User: A methionine on a strand of the target, UPF0102 protein PvtlMGM1_1493 from Bacteroidales, lies against a helix of a 91-residue minibinder. What surrounds it?

Target: MAEHNDFGQWGERVAADFLEQKGYGIMRRNWRFGHRDIDIIAVDRDTLVIAEVKTRAGNTLTEPETAVDSRKMRSLAMAANAFVKKHGIDAPIRFDIIAVTGASGGEYSINHIKDAFTPLPY

Starting binder: SLKEEFEKASQEVLKIAKQMSSLVFEVVDEGALTQKLLKVFKKLSKAVQKLRELVDIGSEAVQKEAEETFEKTKEIQKEIKKKADALLAAQ

Modelled complex:
């Protein structure tokens, strides 16, 4: 239980460091809007990037790393809109997935899926 | 020349990163901080990505020198984030 919570936090740190290395500016991490969370809010040139981090151990037979159900997509969109409204941001928004596979202190890999989904309207 | 473009891009990245560092000392609320960070991060992200494009086509010597610039920028961003988090927590 504690190891599983630490595993997710490790994946988010790795993802944030990865984005910074690519030249993104990290605006927020773990930004909350009600019951909704955004893992990373970043800037890629003129685009505001909402990044969802998926962390998994190697050798698992789990769902594809790009899988994000429609409820999660809508939740991220609502939180993103709240953030831009709160701060008066007028920039295009892009939703990314960053899949971190591996273990803390061991080997890991990152799959950065840019523009992974477009939130559906109603 | 490619070397001149690399030197200009590297200096621009460092200049923008230093401007970001000074922002934290002048800001007292989350809204103002967010707006200033957004403006500077747009500039920084463009400058860093231009520098990376030049590195991709440059010599091994250019790649090694660019690593130093990237590391300095990374350290500045970490310090800015640390100070920004402290400011936001105090709100």
């Amino acid at each position: 239980m504690a190891e599983h919570n630490d595993f997710g936090q490790w994946g988010e740190r790795v993802a944030a460091d990865f984005l910074e290395q690519k030249g993104y500016g990290i605006m927020r991490r773990n930004w909350r809007f009600g019951h909704r969370d955004i893992d990373i809010i970043a800037v890629d040139r003129d685009t505001l990037v909402i990044a969802e981090v998926k962390t998994r151990a190697g050798n698992t037979l789990t769902e594809p790393e790009t899988a994000v159900d429609s409820r999660k997509m809508r939740s991220l969109a609502m939180a993103a809109n709240a953030f831009v409204k709160k701060h008066g941001i007028d920039a295009p928004i892009r939703f990314d997935i960053i899949a971190v596979t591996g273990a803390s202190g061991g080997e890991y890999s990152i799959n950065h899926i840019k523009d992974a989904f477009t939130p559906l309207p109603y | 020349s490619l070397k001149e473009e690399f030197e200009k891009a590297s200096q621009e990245v460092l200049k923008i990163a230093k401007q970001m560092s000074s922002l934290v000392f002048e800001v007292v609320d989350e809204g103002a901080l967010t707006q200033k960070l957004l403006k500077v991060f747009k500039k920084l992200s463009k400058a860093v990505q231009k520098l990376r494009e030049l590195v991709d086509i440059g010599s091994e010597a250019v790649q090694k020198e660019a690593e130093e610039t990237f590391e300095k920028t990374k350290e500045i961003q970490k310090e800015i984030k640390k100070k920004a988090d402290a400011l936001l927590a105090a709100q």

Model: That is target M27, which forms a nonpolar patch with V43 and I89, bordered by charged residues and exposed backbone. Binder helix 2 crosses this surface, with helix 3 alongside. All structures and outcomes here are computed, not measured. Each round is compared with the incumbent, the best design so far.

User: Evaluate how K74A affects the starting binder.

Model: It probably matches the start, which remains the incumbent. On helix 3, lysine only grazes target Q21, while alanine rests against E20 and Q21. Binder Q77 gains a hydrogen bond and Q49 loses its own, so the changes may cancel.

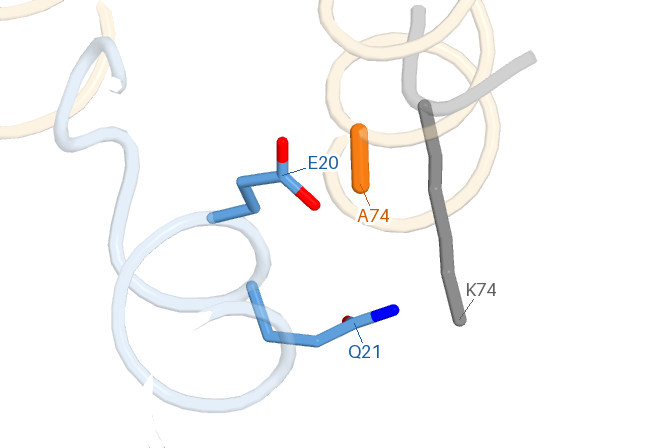
K74A beside target E20 and Q21, with the old side chain gray, the new one orange and target residues blue. The close-ups each come from a single predicted structure, whose polar contacts are dashed; some don't hold up in repeat predictions, and the text doesn't count them.

User: Is Q35M/L37F/F41R likely to gain or lose affinity?

Model: It is predicted to lose a great deal. In the incumbent's helix 2, Q35 hydrogen-bonds to the backbone of target H87, L37 touches M27, and F41 covers G25, I26, M27 and V43. The variant cannot be placed reliably. Burying arginine's charge is a plausible cause, but no mutation is isolated.

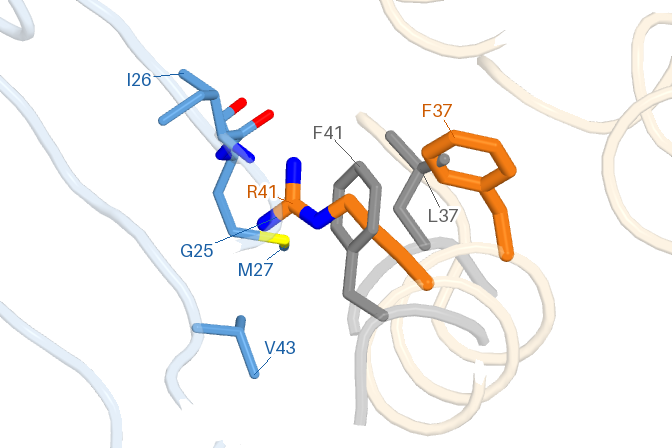
F41R and L37F laid onto the earlier pose, with target G25, I26, M27 and V43.

User: Weaker or stronger: the binder with G31A/L38A/L88F?

Model: Neither, by prediction, so the incumbent stays. Binder position 31 still skims target H87, and position 88 still leans on R28. Alanine at 38 keeps leucine's contact with target I89 and also meets M27. Binder T34 gains a contact while E30, Q35 and L37 lose some, with no evident net effect.

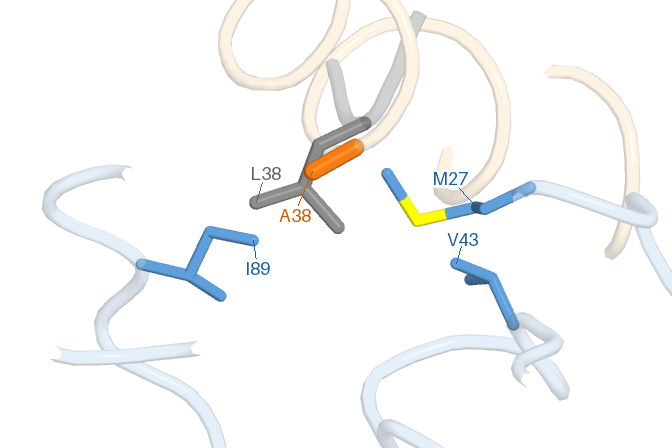
L38A with target M27, V43 and I89.

User: How does R52Q/K74R/K81E compare with the incumbent?

Model: It probably outperforms it, and all three mutations carry forward. Binder Q52 keeps arginine's hydrogen bond to the backbone of target Q21, which position 74 still hardly reaches. Position 81 trades one like-charge neighbour, target R29, for another, E20. Meanwhile, binder K78 gains salt bridges to target D17 and E20. These may explain the improvement, though no single mutation can be credited.

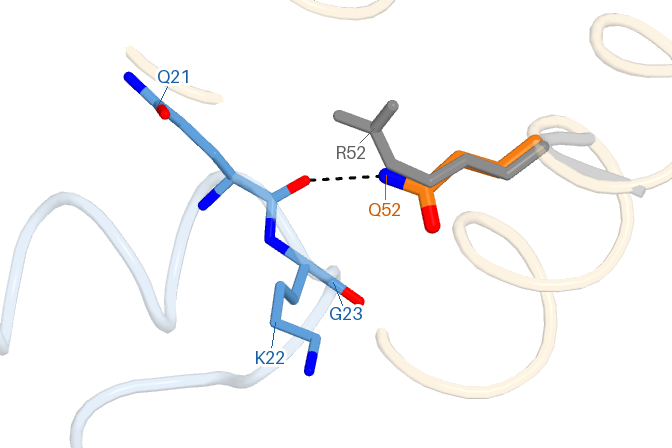
R52Q with target Q21, K22 and G23.

User: Assess whether F41Y gains or loses affinity.

Model: It is predicted to gain, and becomes the incumbent. Tyrosine keeps phenylalanine's packing against target G25, I26, M27 and V43 and adds a hydrogen bond to the I26 backbone. Its hydroxyl seems to satisfy an exposed polar group on the strand while the ring still covers the patch.

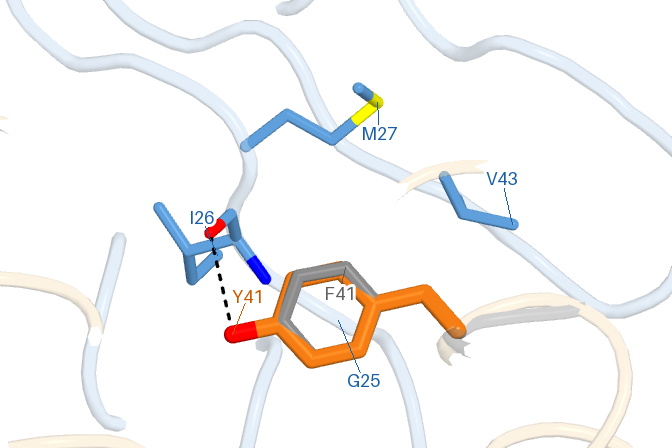
F41Y with target G25, I26, M27 and V43.

User: Weaker or stronger with L38F?

Model: Neither, as modelled, so leucine stays. Leucine touches target M27 and I89, and phenylalanine additionally reaches V43, L48 and A91. Binder E30 loses its salt bridge to target K86, however, and such losses may offset the wider packing.

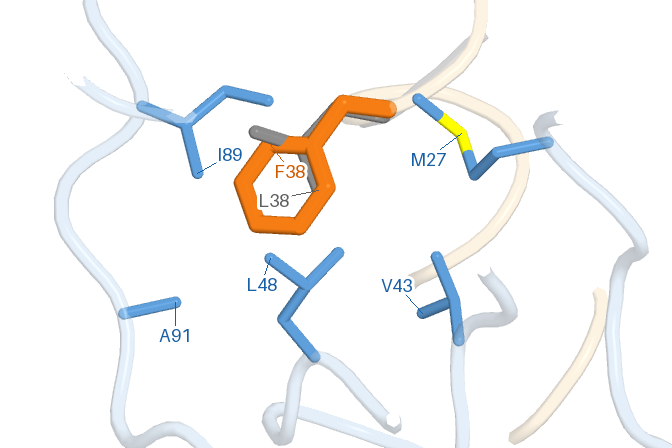
L38F with target M27, V43, L48, I89 and A91.

User: Evaluate Y41Q against the incumbent.

Model: It probably underperforms. Glutamine preserves the hydrogen bond to the backbone of target I26 and still touches G25, M27 and V43, but no longer packs against I26. This suggests that the bond cannot replace a broad aromatic face.

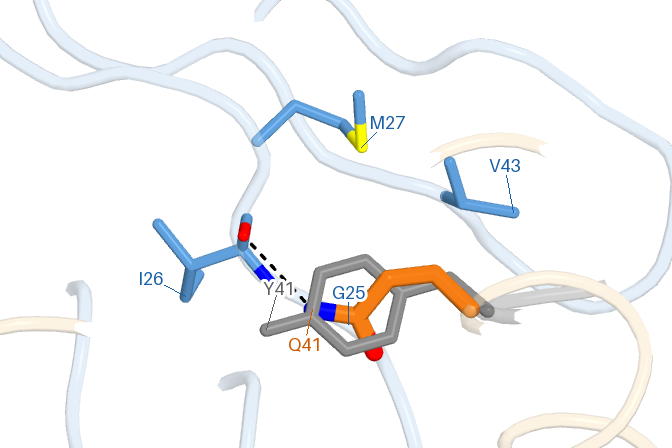
Y41Q with target G25, I26, M27 and V43.

User: Is Q77S likely to gain or lose affinity?

Model: A loss is expected. From helix 3, glutamine hydrogen-bonds to the backbone of target Y24, whereas the shorter serine only brushes E20. Binder K78 also loses its salt bridges, as does E30 with target K86. Glutamine's reach may help hold this helix against the target.

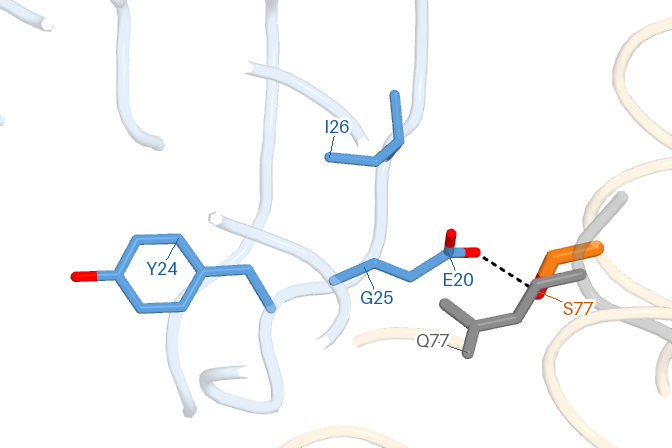
Q77S with target E20, Y24, G25 and I26.

User: Weaker or stronger: the binder with E81I?

Model: Neither is predicted, and glutamate stays. Isoleucine removes the like-charge pairing with target E20 and settles against I26 and R28. Binder K78 loses its bridge to E20, though, which may cancel the benefit.

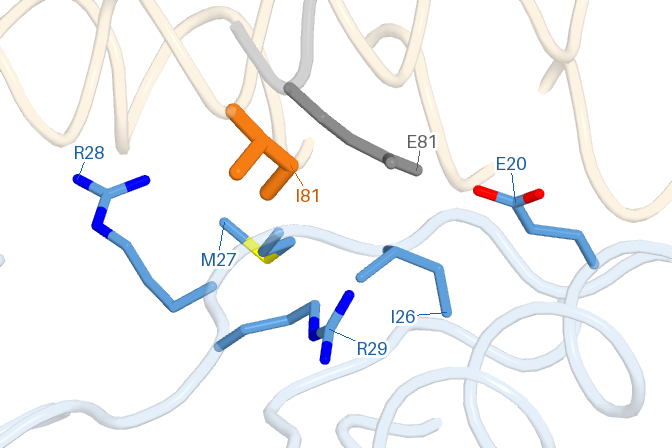
E81I with target E20, I26, M27, R28 and R29.

User: How does T34Q/Y41H/K42R affect the binder?

Model: It probably underperforms the incumbent. Binder Q34 spreads over target M27, R28, F83 and H87 but lacks threonine's hydrogen bond to R28. Binder R42 adds a bond to the backbone of target D46, while H41 loses both the packing and the bond at I26. That loss fits the Y41Q result, although the other mutations may contribute.

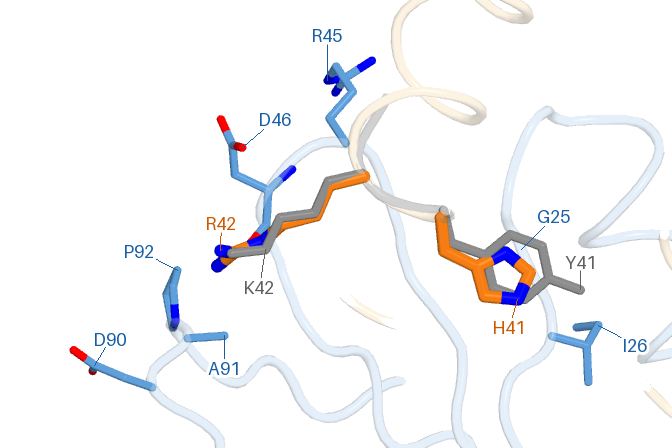
Y41H and K42R with nearby target residues, including G25, I26, R45 and D46.

User: Assess whether V48S gains or loses affinity.

Model: It is predicted to lose. Valine on helix 2 sits against G23 in a target loop, which serine scarcely reaches, and binder Q52 loses its bond to the backbone of target Q21. Since glycine has no side chain, the binder presumably must supply the bulk here.

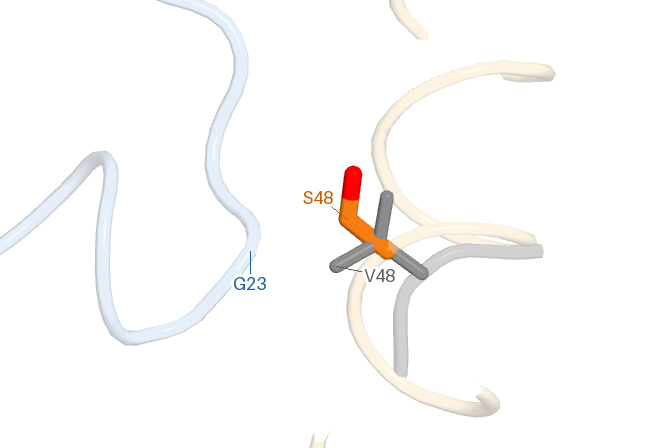
V48S with target G23.

User: Weaker or stronger with L37Q?

Model: Neither; predicted affinity holds, and leucine is kept. Glutamine retains the contact with target M27 and adds hydrogen bonds to its backbone and to R28. The cost of taking polar groups out of water may absorb what those bonds offer.

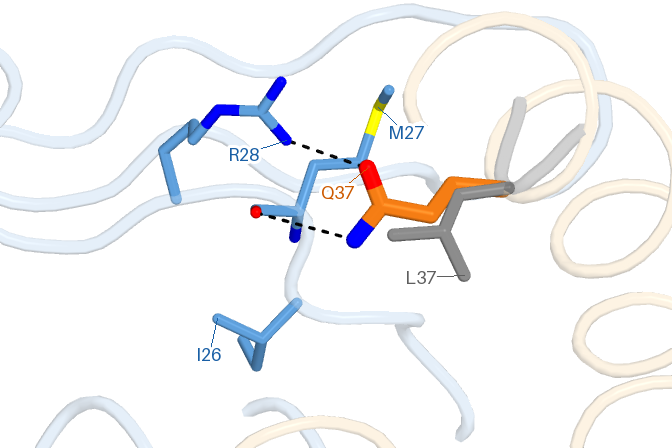
L37Q with target I26, M27 and R28.

User: Evaluate L38P against the incumbent.

Model: It probably underperforms by a wide margin. Leucine lies against target M27 and I89, but with proline no dependable arrangement emerges. Alanine is tolerated here alongside other mutations, so proline's disruption of helix 2 is a likelier cause than its small size.

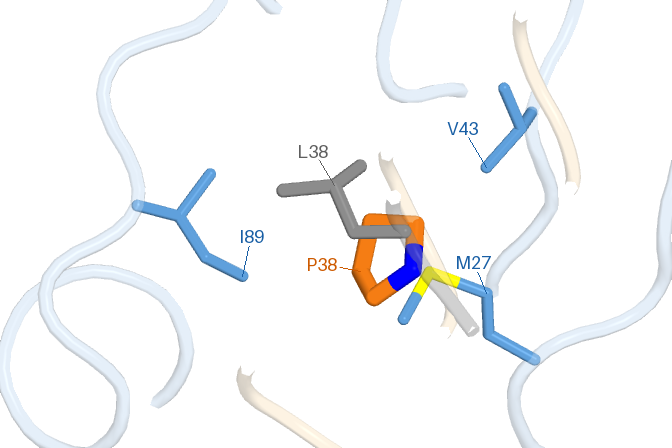
L38P laid onto the earlier pose, with target M27, V43 and I89.

User: Is S45N likely to gain or lose affinity?

Model: A large loss is predicted. Serine on helix 2 hydrogen-bonds to the backbone of target G23 and R45. The variant's placement is too uncertain to read contacts from, but asparagine may be too large for such a close approach.

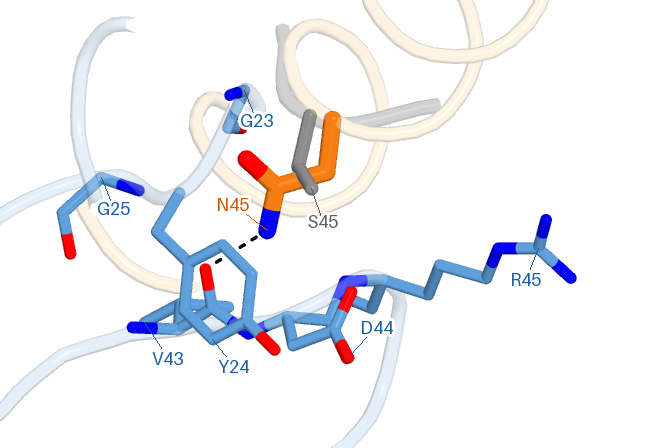
S45N with target G23, Y24, G25, V43, D44 and R45.

User: Weaker or stronger: the binder with S45F/K46G/Q49M?

Model: Far weaker, by prediction, with no trustworthy pose. The mutations remove serine's hydroxyl, the lysine that pairs with target D46, and the glutamine that bonds to D44. Crowding at 45 would fit the S45N result, and glycine may loosen the helix, but their effects cannot be separated.

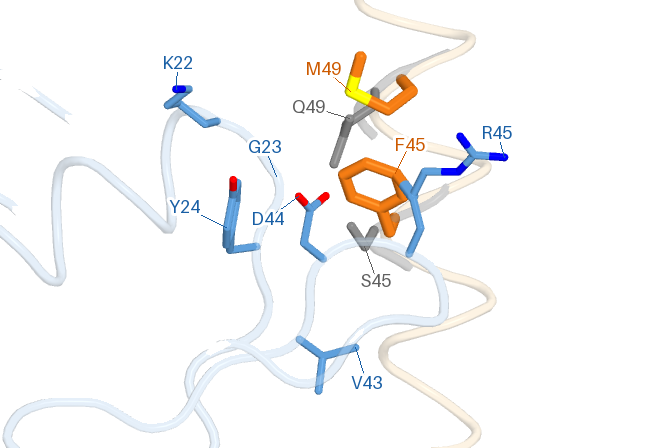
S45F and Q49M with target K22, G23, Y24, V43, D44 and R45.

User: How does L38K compare with the incumbent?

Model: It probably falls far below it, and the binder cannot be confidently positioned. Lysine would bring a charge to where leucine meets target M27 and I89. That nonpolar patch presumably offers little compensation for burying it.

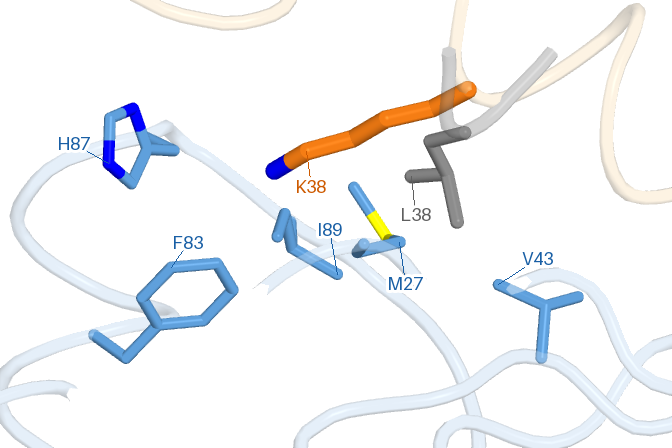
L38K laid onto the earlier pose, with target M27, V43, F83, H87 and I89.

User: Which design is best overall?

Model: The one carrying F41Y/R52Q/K74R/K81E. It is predicted to be far better than the start, and its interface is modelled with confidence.

Final binder: SLKEEFEKASQEVLKIAKQMSSLVFEVVDEGALTQKLLKVYKKLSKAVQKLQELVDIGSEAVQKEAEETFEKTREIQKEIEKKADALLAAQ

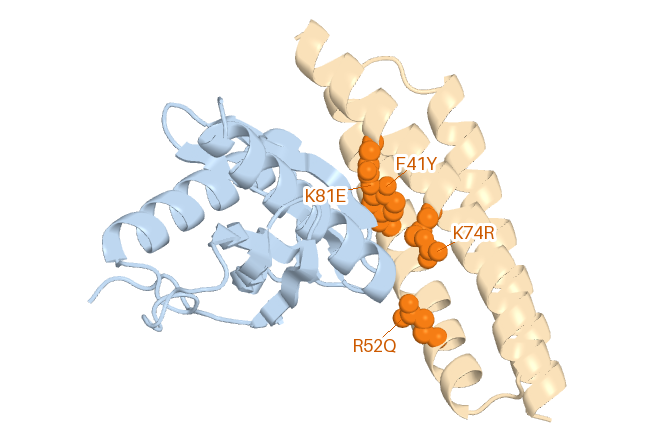
The final complex, with the target pale blue, the binder pale orange and side chains that differ from the start as orange spheres.

User: What does this target want from a binder?

Model: The predictions favor a helix that covers the patch around target M27 while hydrogen-bonding to nearby backbone. On binder helix 2, that means tyrosine at 41 for its ring and hydroxyl, a small serine at 45, valine's nonpolar bulk at 48, and a nonpolar residue at 38, where size seems flexible. On helix 3, they favor glutamine at 77 and a lysine at 78 paired with target D17 and E20. Binder positions 37 and 81 accept both the polar and nonpolar residues tried.

They disfavor proline or lysine at 38, larger residues at 45, glutamine at 41, and serine at 48 or 77. Arginine and histidine at 41 are also suspect, though seen only in combinations. Extra contacts alone, as with L38F and L37Q, need not improve predicted binding.